Client: What is the target, and where is the site?

Consultant: It is an L,D-transpeptidase from Clostridia, possibly a single domain. The site is a short helical stretch and its neighbouring loops.

Client: Here is the target: MSAGILIEKSVRMLTAEDRQGKVLLRCRIALGKQPEGHKRREGDGRTPEGNYYICLKRKEGRFGPALGLSYPSAGDAAGACRDGRLDPSVLPLFEEADRLRKRPPWGTSLGGEIYLHGGGSEQDWTAGCIALNDDDMAVLFELCDVGDRVRIIP

And the starting minibinder: RRRIRLTRRQRRVRRALEREYERNGRFSDRMVGAFYDSFEDEPNPEEYLRLILEFLERVRRRFRRR

Computed backbone of the complex, before any changes:
Amino acid sequence: MSAGILIEKSVRMLTAEDRQGKVLLRCRIALGKQPEGHKRREGDGRTPEGNYYICLKRKEGRFGPALGLSYPSAGDAAGACRDGRLDPSVLPLFEEADRLRKRPPWGTSLGGEIYLHGGGSEQDWTAGCIALNDDDMAVLFELCDVGDRVRIIP
Amino acid sequence: RRRIRLTRRQRRVRRALEREYERNGRFSDRMVGAFYDSFEDEPNPEEYLRLILEFLERVRRRFRRR
């Protein structure tokens, strides 16, 4: 199945919709320990903001099923270069990954491994991932495919 | 699907990235860029991008950092 995902950080809500705009899931989420602001680097505890896509599905992870997001995007990398936070020599790799709709480089100074996963949504507890209650995550996992769009707004 | 054989230079950069990740828990941005640039003569970006990304993922999984 295919779904569009909207994550509203300020209200800690995730909405998944089909192509016709029908709401398939709306549920609470938890964010990173530093819940305000766009993620700028590995270790900052922030959850990204922007337009992403699901770049991998893992049936079994540390917190059960998980969906990997395409953070850092080409836009994130370009912004980091402008701010002097990323070596410009690596920017083409991010741009190419985005153009081909592949998983971006993870493990650079910008971090990576931002997942939608289970483990609970009562409080912001992650290092930047987006956590759902387990039952909600099980539903979301079945609704989504690699390539599905994920928009994350403040 | 076409297989890319790594040159001596590419293998050297690959080994350095692996050791750096093991030591520091992350990749040097400059060295990732250098590894990517070492494929400048390869005609199929989809193929070498996949190779690079799979390598980085294997290293991260082996040494797991957040």

Consultant: Every structure and effect I describe comes from a predictive model rather than measurement, so real binding may differ. Each trial is compared with the parent, the best design so far.

Client: The first trial combines G33A, D37N and E46P. In the binder's second helix, Gly33 grazes target Ser89 and Val90, and Asp37 grazes Ser89; in its third, Glu46 rests on Leu100. How does this stack up against the parent?

Consultant: Behind it in predicted binding, with no reliable placement. Proline may disturb the helix, but the swaps cannot be separated.

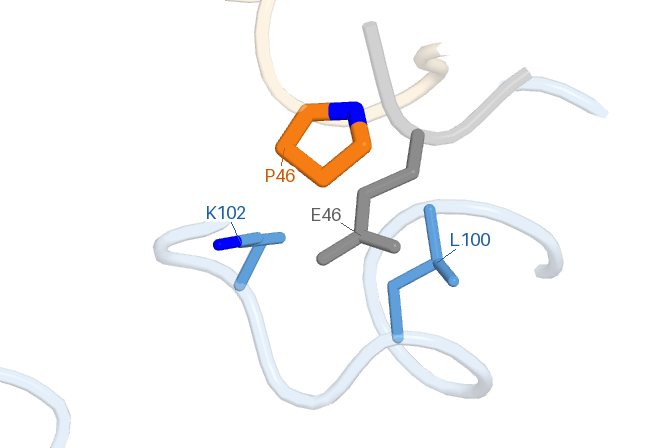
E46P near target Leu100 and Lys102, with the old side chain gray, the new one orange and target residues blue. Throughout, dashed lines are the polar contacts of just the one model drawn; the text goes by what most predictions agree on, which may be fewer bonds.

Client: What would G33W, P45V and L49F do together? Besides Gly33's light contacts, Pro45 brushes target Glu96 and Arg99, while Leu49 meets Leu93, Glu96, Ala97 and Leu100.

Consultant: Probably weaken binding. The model finds no convincing pose; the added bulk may crowd the target helix.

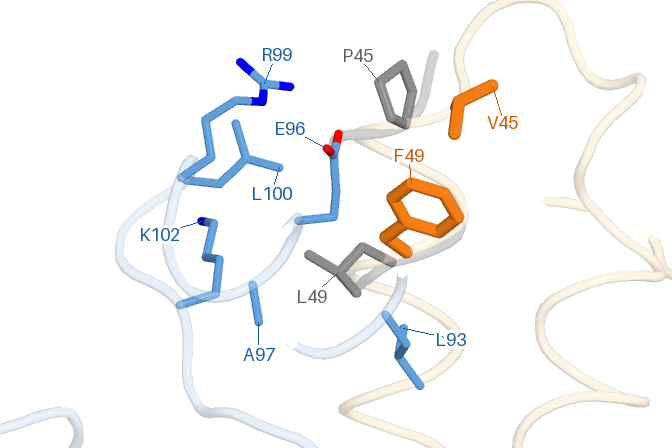
L49F and P45V laid onto the parent's pose, near target Leu93, Glu96 and Leu100.

Client: Should E46A alone, trimming the side chain against target Leu100, leave binding intact?

Consultant: Expect a change for the worse. Docking becomes uncertain, suggesting that glutamate's reach or charge matters.

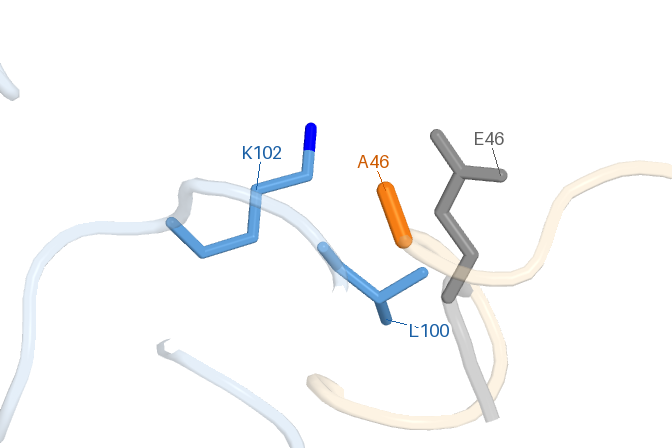
E46A beside target Leu100 and Lys102.

Client: Binder Glu57, in the third helix, lies against target Arg103 and forms a salt bridge with it. How does E57D compare?

Consultant: Far ahead in predicted binding, so it becomes the parent. The bridge survives, and binder Tyr36 gains contact with Glu96 while Leu49 loses Leu93. The shorter acid may seat the helix better, though these contacts hardly explain so large a gain.

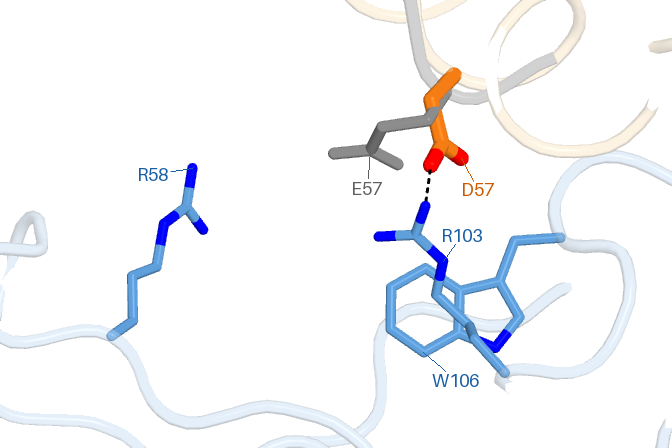
E57D near target Arg103 and Trp106.

Client: What would you expect from R64T? Arg64, in the binder's tail, pairs with target Glu113.

Consultant: Probably weaker binding. Threonine makes no lasting contact, presumably lacking the length and positive charge to hold Glu113.

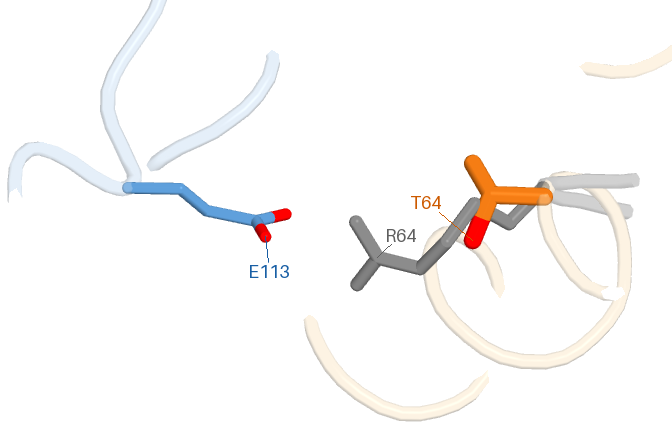
R64T near target Glu113.

Client: Would E46A, L49Y and D57Q together change binding? Glu46 touches target Leu100, Leu49 now meets Ala97 and Lys102, and Asp57 bridges to Arg103.

Consultant: For the worse, by prediction. The binder shifts: Ala46 skims Arg103, Tyr49 leans on it, and Gln57 hydrogen-bonds to Glu113. Binder Phe27 loses its backbone hydrogen bond to Gly107. Removing two acids may loosen the hold on this basic loop.

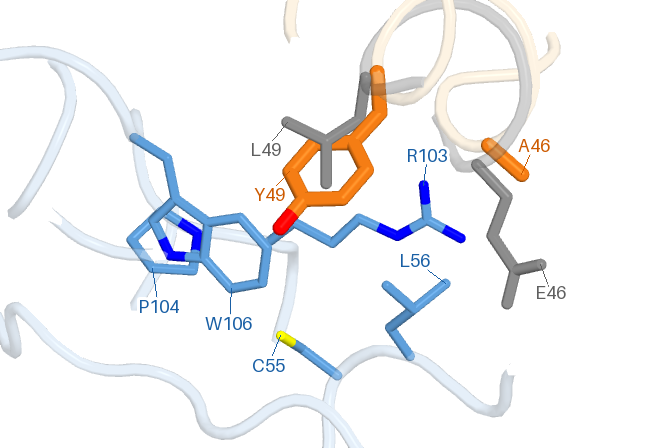
L49Y and E46A near target Arg103, Pro104 and Trp106, with the old binder laid onto the new pose.

Client: How does E46F fare, putting a ring where glutamate meets target Leu100?

Consultant: Far behind in modelled binding, without a dependable pose. Since both small and large nonpolar replacements lose, the acid may matter, with target Lys102 nearby.

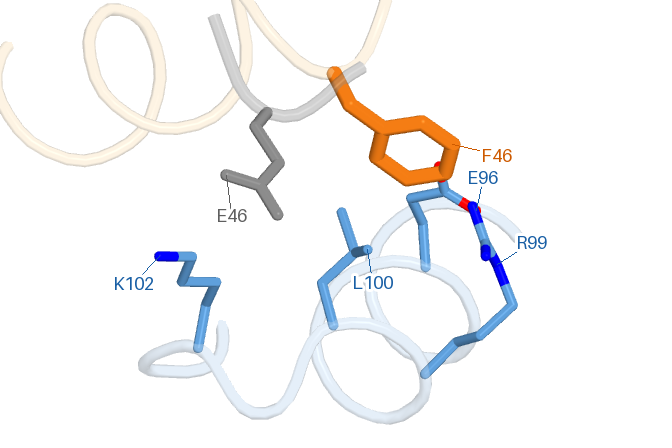
E46F laid onto the parent's pose, near target Leu100 and Lys102.

Client: What might I52V, L53M and R64Y do? Ile52 grazes target Leu93, Leu53 sits against Pro105, and Arg64 pairs with Glu113.

Consultant: Probably weaken binding. Val52 settles against Leu93 and Met53 spans Arg103, Pro104 and Pro105, but Tyr64 lets go of Glu113. As with R64T, the lost salt bridge is a plausible cause.

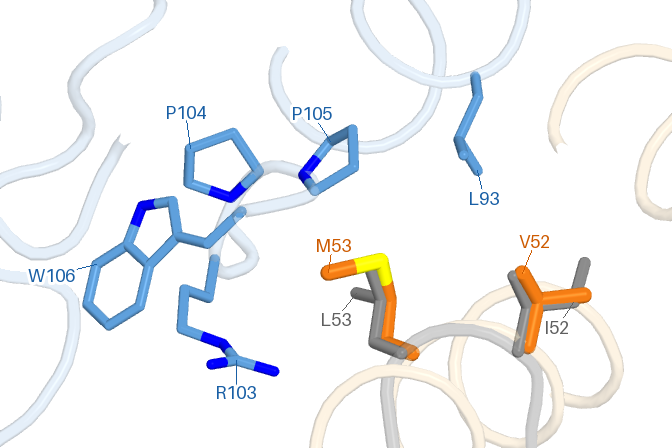
L53M and I52V near target Leu93, Arg103, Pro104 and Pro105.

Client: And L53M alone, replacing that third-helix leucine against target Pro105? Does binding stay as it is?

Consultant: It is predicted to improve, and this becomes the parent. Met53 reaches Leu93, Arg103, Pro104 and Pro105, its flexible, unbranched chain apparently filling the space between the target's helix and loop. Binder Tyr36 also gains a hydrogen bond to Glu96, Pro45 takes over Leu100, and Glu46 moves to Lys102.

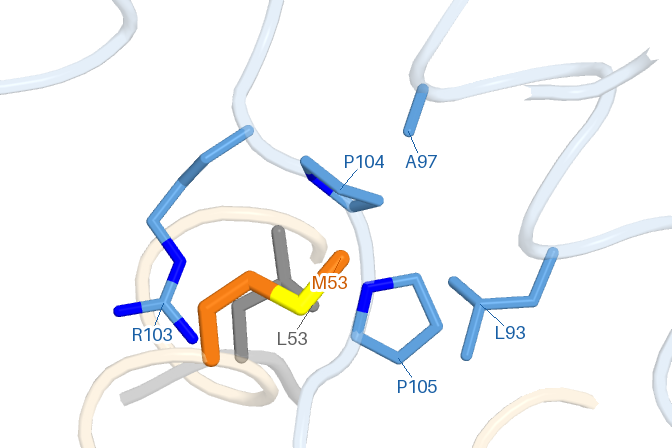
L53M among target Leu93, Arg103, Pro104 and Pro105.

Client: Tyr36, in the binder's second helix, covers target Pro92, Leu93 and Glu96, with that hydrogen bond. Where does Y36Q stand?

Consultant: Far behind the parent in predicted binding, and its placement is uncertain. Glutamine can hydrogen-bond, but probably cannot replace a broad ring over this nonpolar patch.

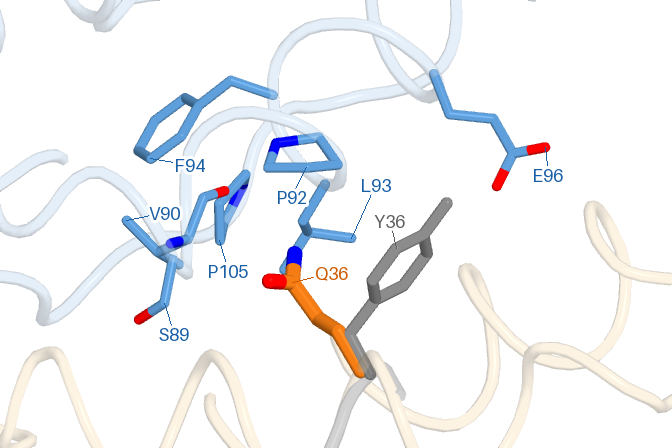
Y36Q laid onto the parent's pose, near target Pro92, Leu93 and Glu96.

Client: What about Y36F, Y48H and R60M together? Both tyrosines hydrogen-bond to target Glu96. Arg60 lies against Trp106, bonds to its backbone and pairs with Glu113, though it is near the similarly charged Arg103.

Consultant: They probably weaken binding. Phe36 keeps Pro92 and Leu93, His48 makes no stable contact, and Met60 touches Trp106, Gly107 and Glu113. The polar bonds at all three positions disappear, which likely costs something, but no single swap can be blamed.

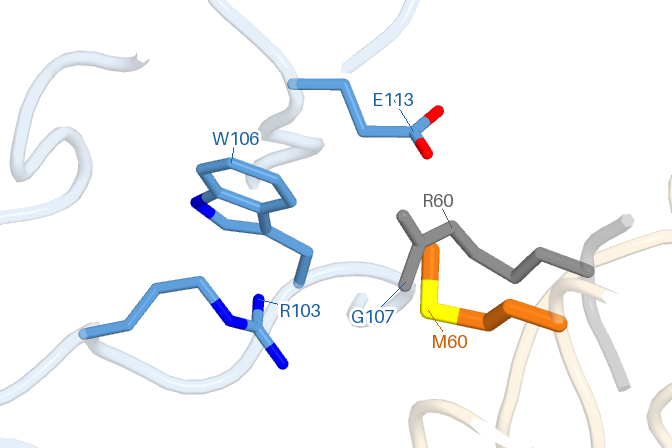
R60M near target Arg103, Trp106, Gly107 and Glu113.

Client: Should G33A, E54D and R61E leave binding intact? Gly33 only skims target Ser89 and Val90; binder Glu54 and Arg61 have no persistent partners.

Consultant: Expect a change for the better; all three carry forward. Ala33 nestles against Ser89 and Val90, Asp54 forms a salt bridge with Arg103, and Glu61 stays free. Alanine's helix preference and the added negative charge near Arg103 may both help, though neither is isolated.

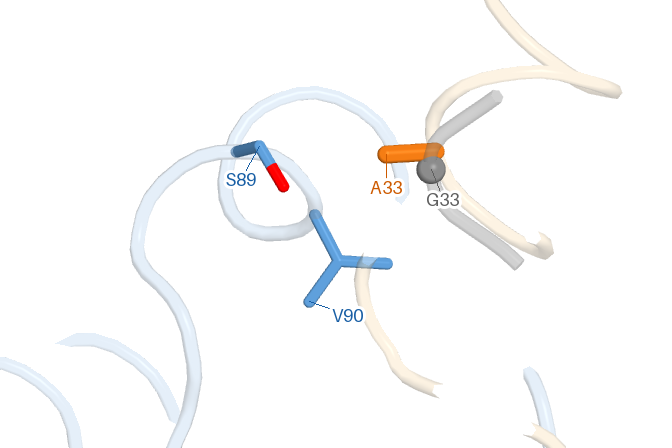
G33A beside target Ser89 and Val90.

Client: Binder Leu49 now touches just target Glu96. How does L49V measure up?

Consultant: Far behind in predicted binding, with no trustworthy pose. That lone contact doesn't explain it. Valine is shorter and suits helices less, and the variants with larger rings here also lost, so leucine's shape may matter.

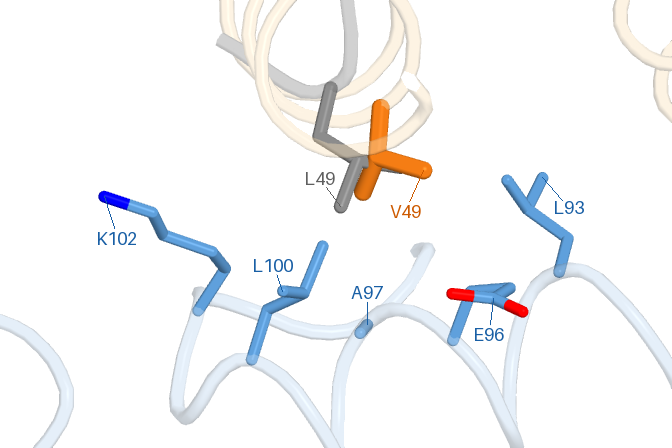
L49V near target Leu93, Glu96, Ala97 and Leu100.

Client: What would R30V do, if anything? Arg30, in the second helix, touches target Asp87 and forms a salt bridge with it.

Consultant: Probably nothing to binding, so the parent stays. Val30 still touches Asp87, suggesting this bridge adds little.

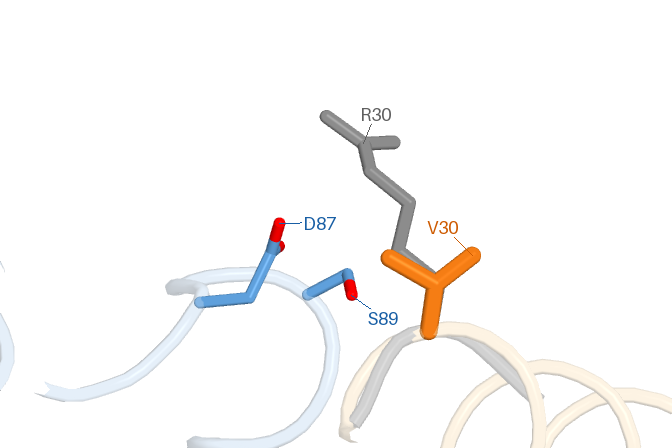
R30V near target Asp87 and Ser89.

Client: Would E46A change binding in this parent, where Glu46 forms a salt bridge with target Lys102?

Consultant: Much for the worse, the model predicts, and it can no longer place the binder reliably. Alanine cannot pair with lysine, again pointing to a need for the acid.

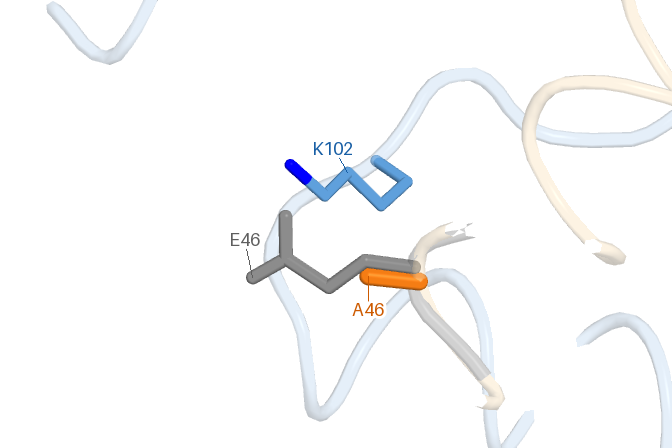
E46A laid onto the parent's pose, near target Lys102.

Client: Binder Tyr48 lies against target Glu96 and hydrogen-bonds to it. How does Y48R compare?

Consultant: Behind in expected binding. Despite its complementary charge, Arg48 finds no steady partner, and the Tyr36–Glu96 and Asp54–Arg103 bonds vanish. Histidine also lost contact here, so tyrosine's geometry seems to matter.

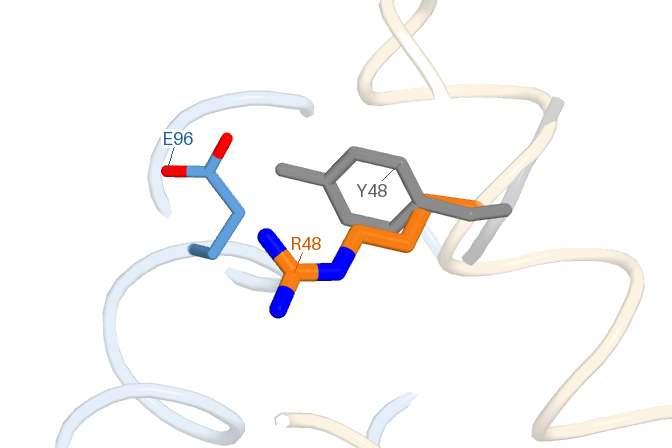
Y48R near target Glu96.

Client: Which design is best overall?

Consultant: The one carrying G33A, L53M, E54D, E57D and R61E. Its predicted binding is far better than the start's, with a confidently modelled interface: RRRIRLTRRQRRVRRALEREYERNGRFSDRMVAAFYDSFEDEPNPEEYLRLIMDFLDRVRERFRRR

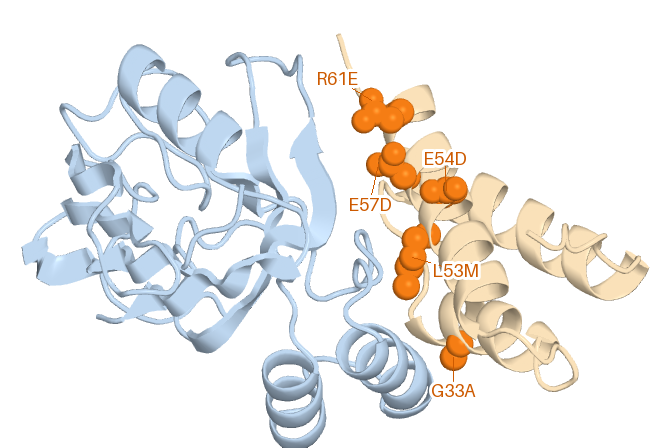
The final complex, with the target pale blue, the binder pale orange and changed side chains as orange spheres.

Client: So what does this target want from a binder?

Consultant: Along the target helix, the predictions favor tyrosine at binder position 36 over Pro92 and Leu93, with Tyr48 joining it in bonding to Glu96. They favor leucine at 49, methionine at 53 between Leu93 and Pro105, and perhaps alanine at 33.

Around the loops, they favor glutamate at 46 for Lys102 and short acids near Arg103. Asp54 holds that bridge in the final model, while Asp57 ends up near the like-charged Glu113. Arginines at 64 and probably 60 suit Glu113. Binder Phe27 and Asp29 hydrogen-bond to Gly107 and Ser109 respectively, but are untested; position 30 tolerates valine.

They argue against removing the acid at 46, the ring at 36 or the charge at 64, and against valine at 49 or arginine at 48.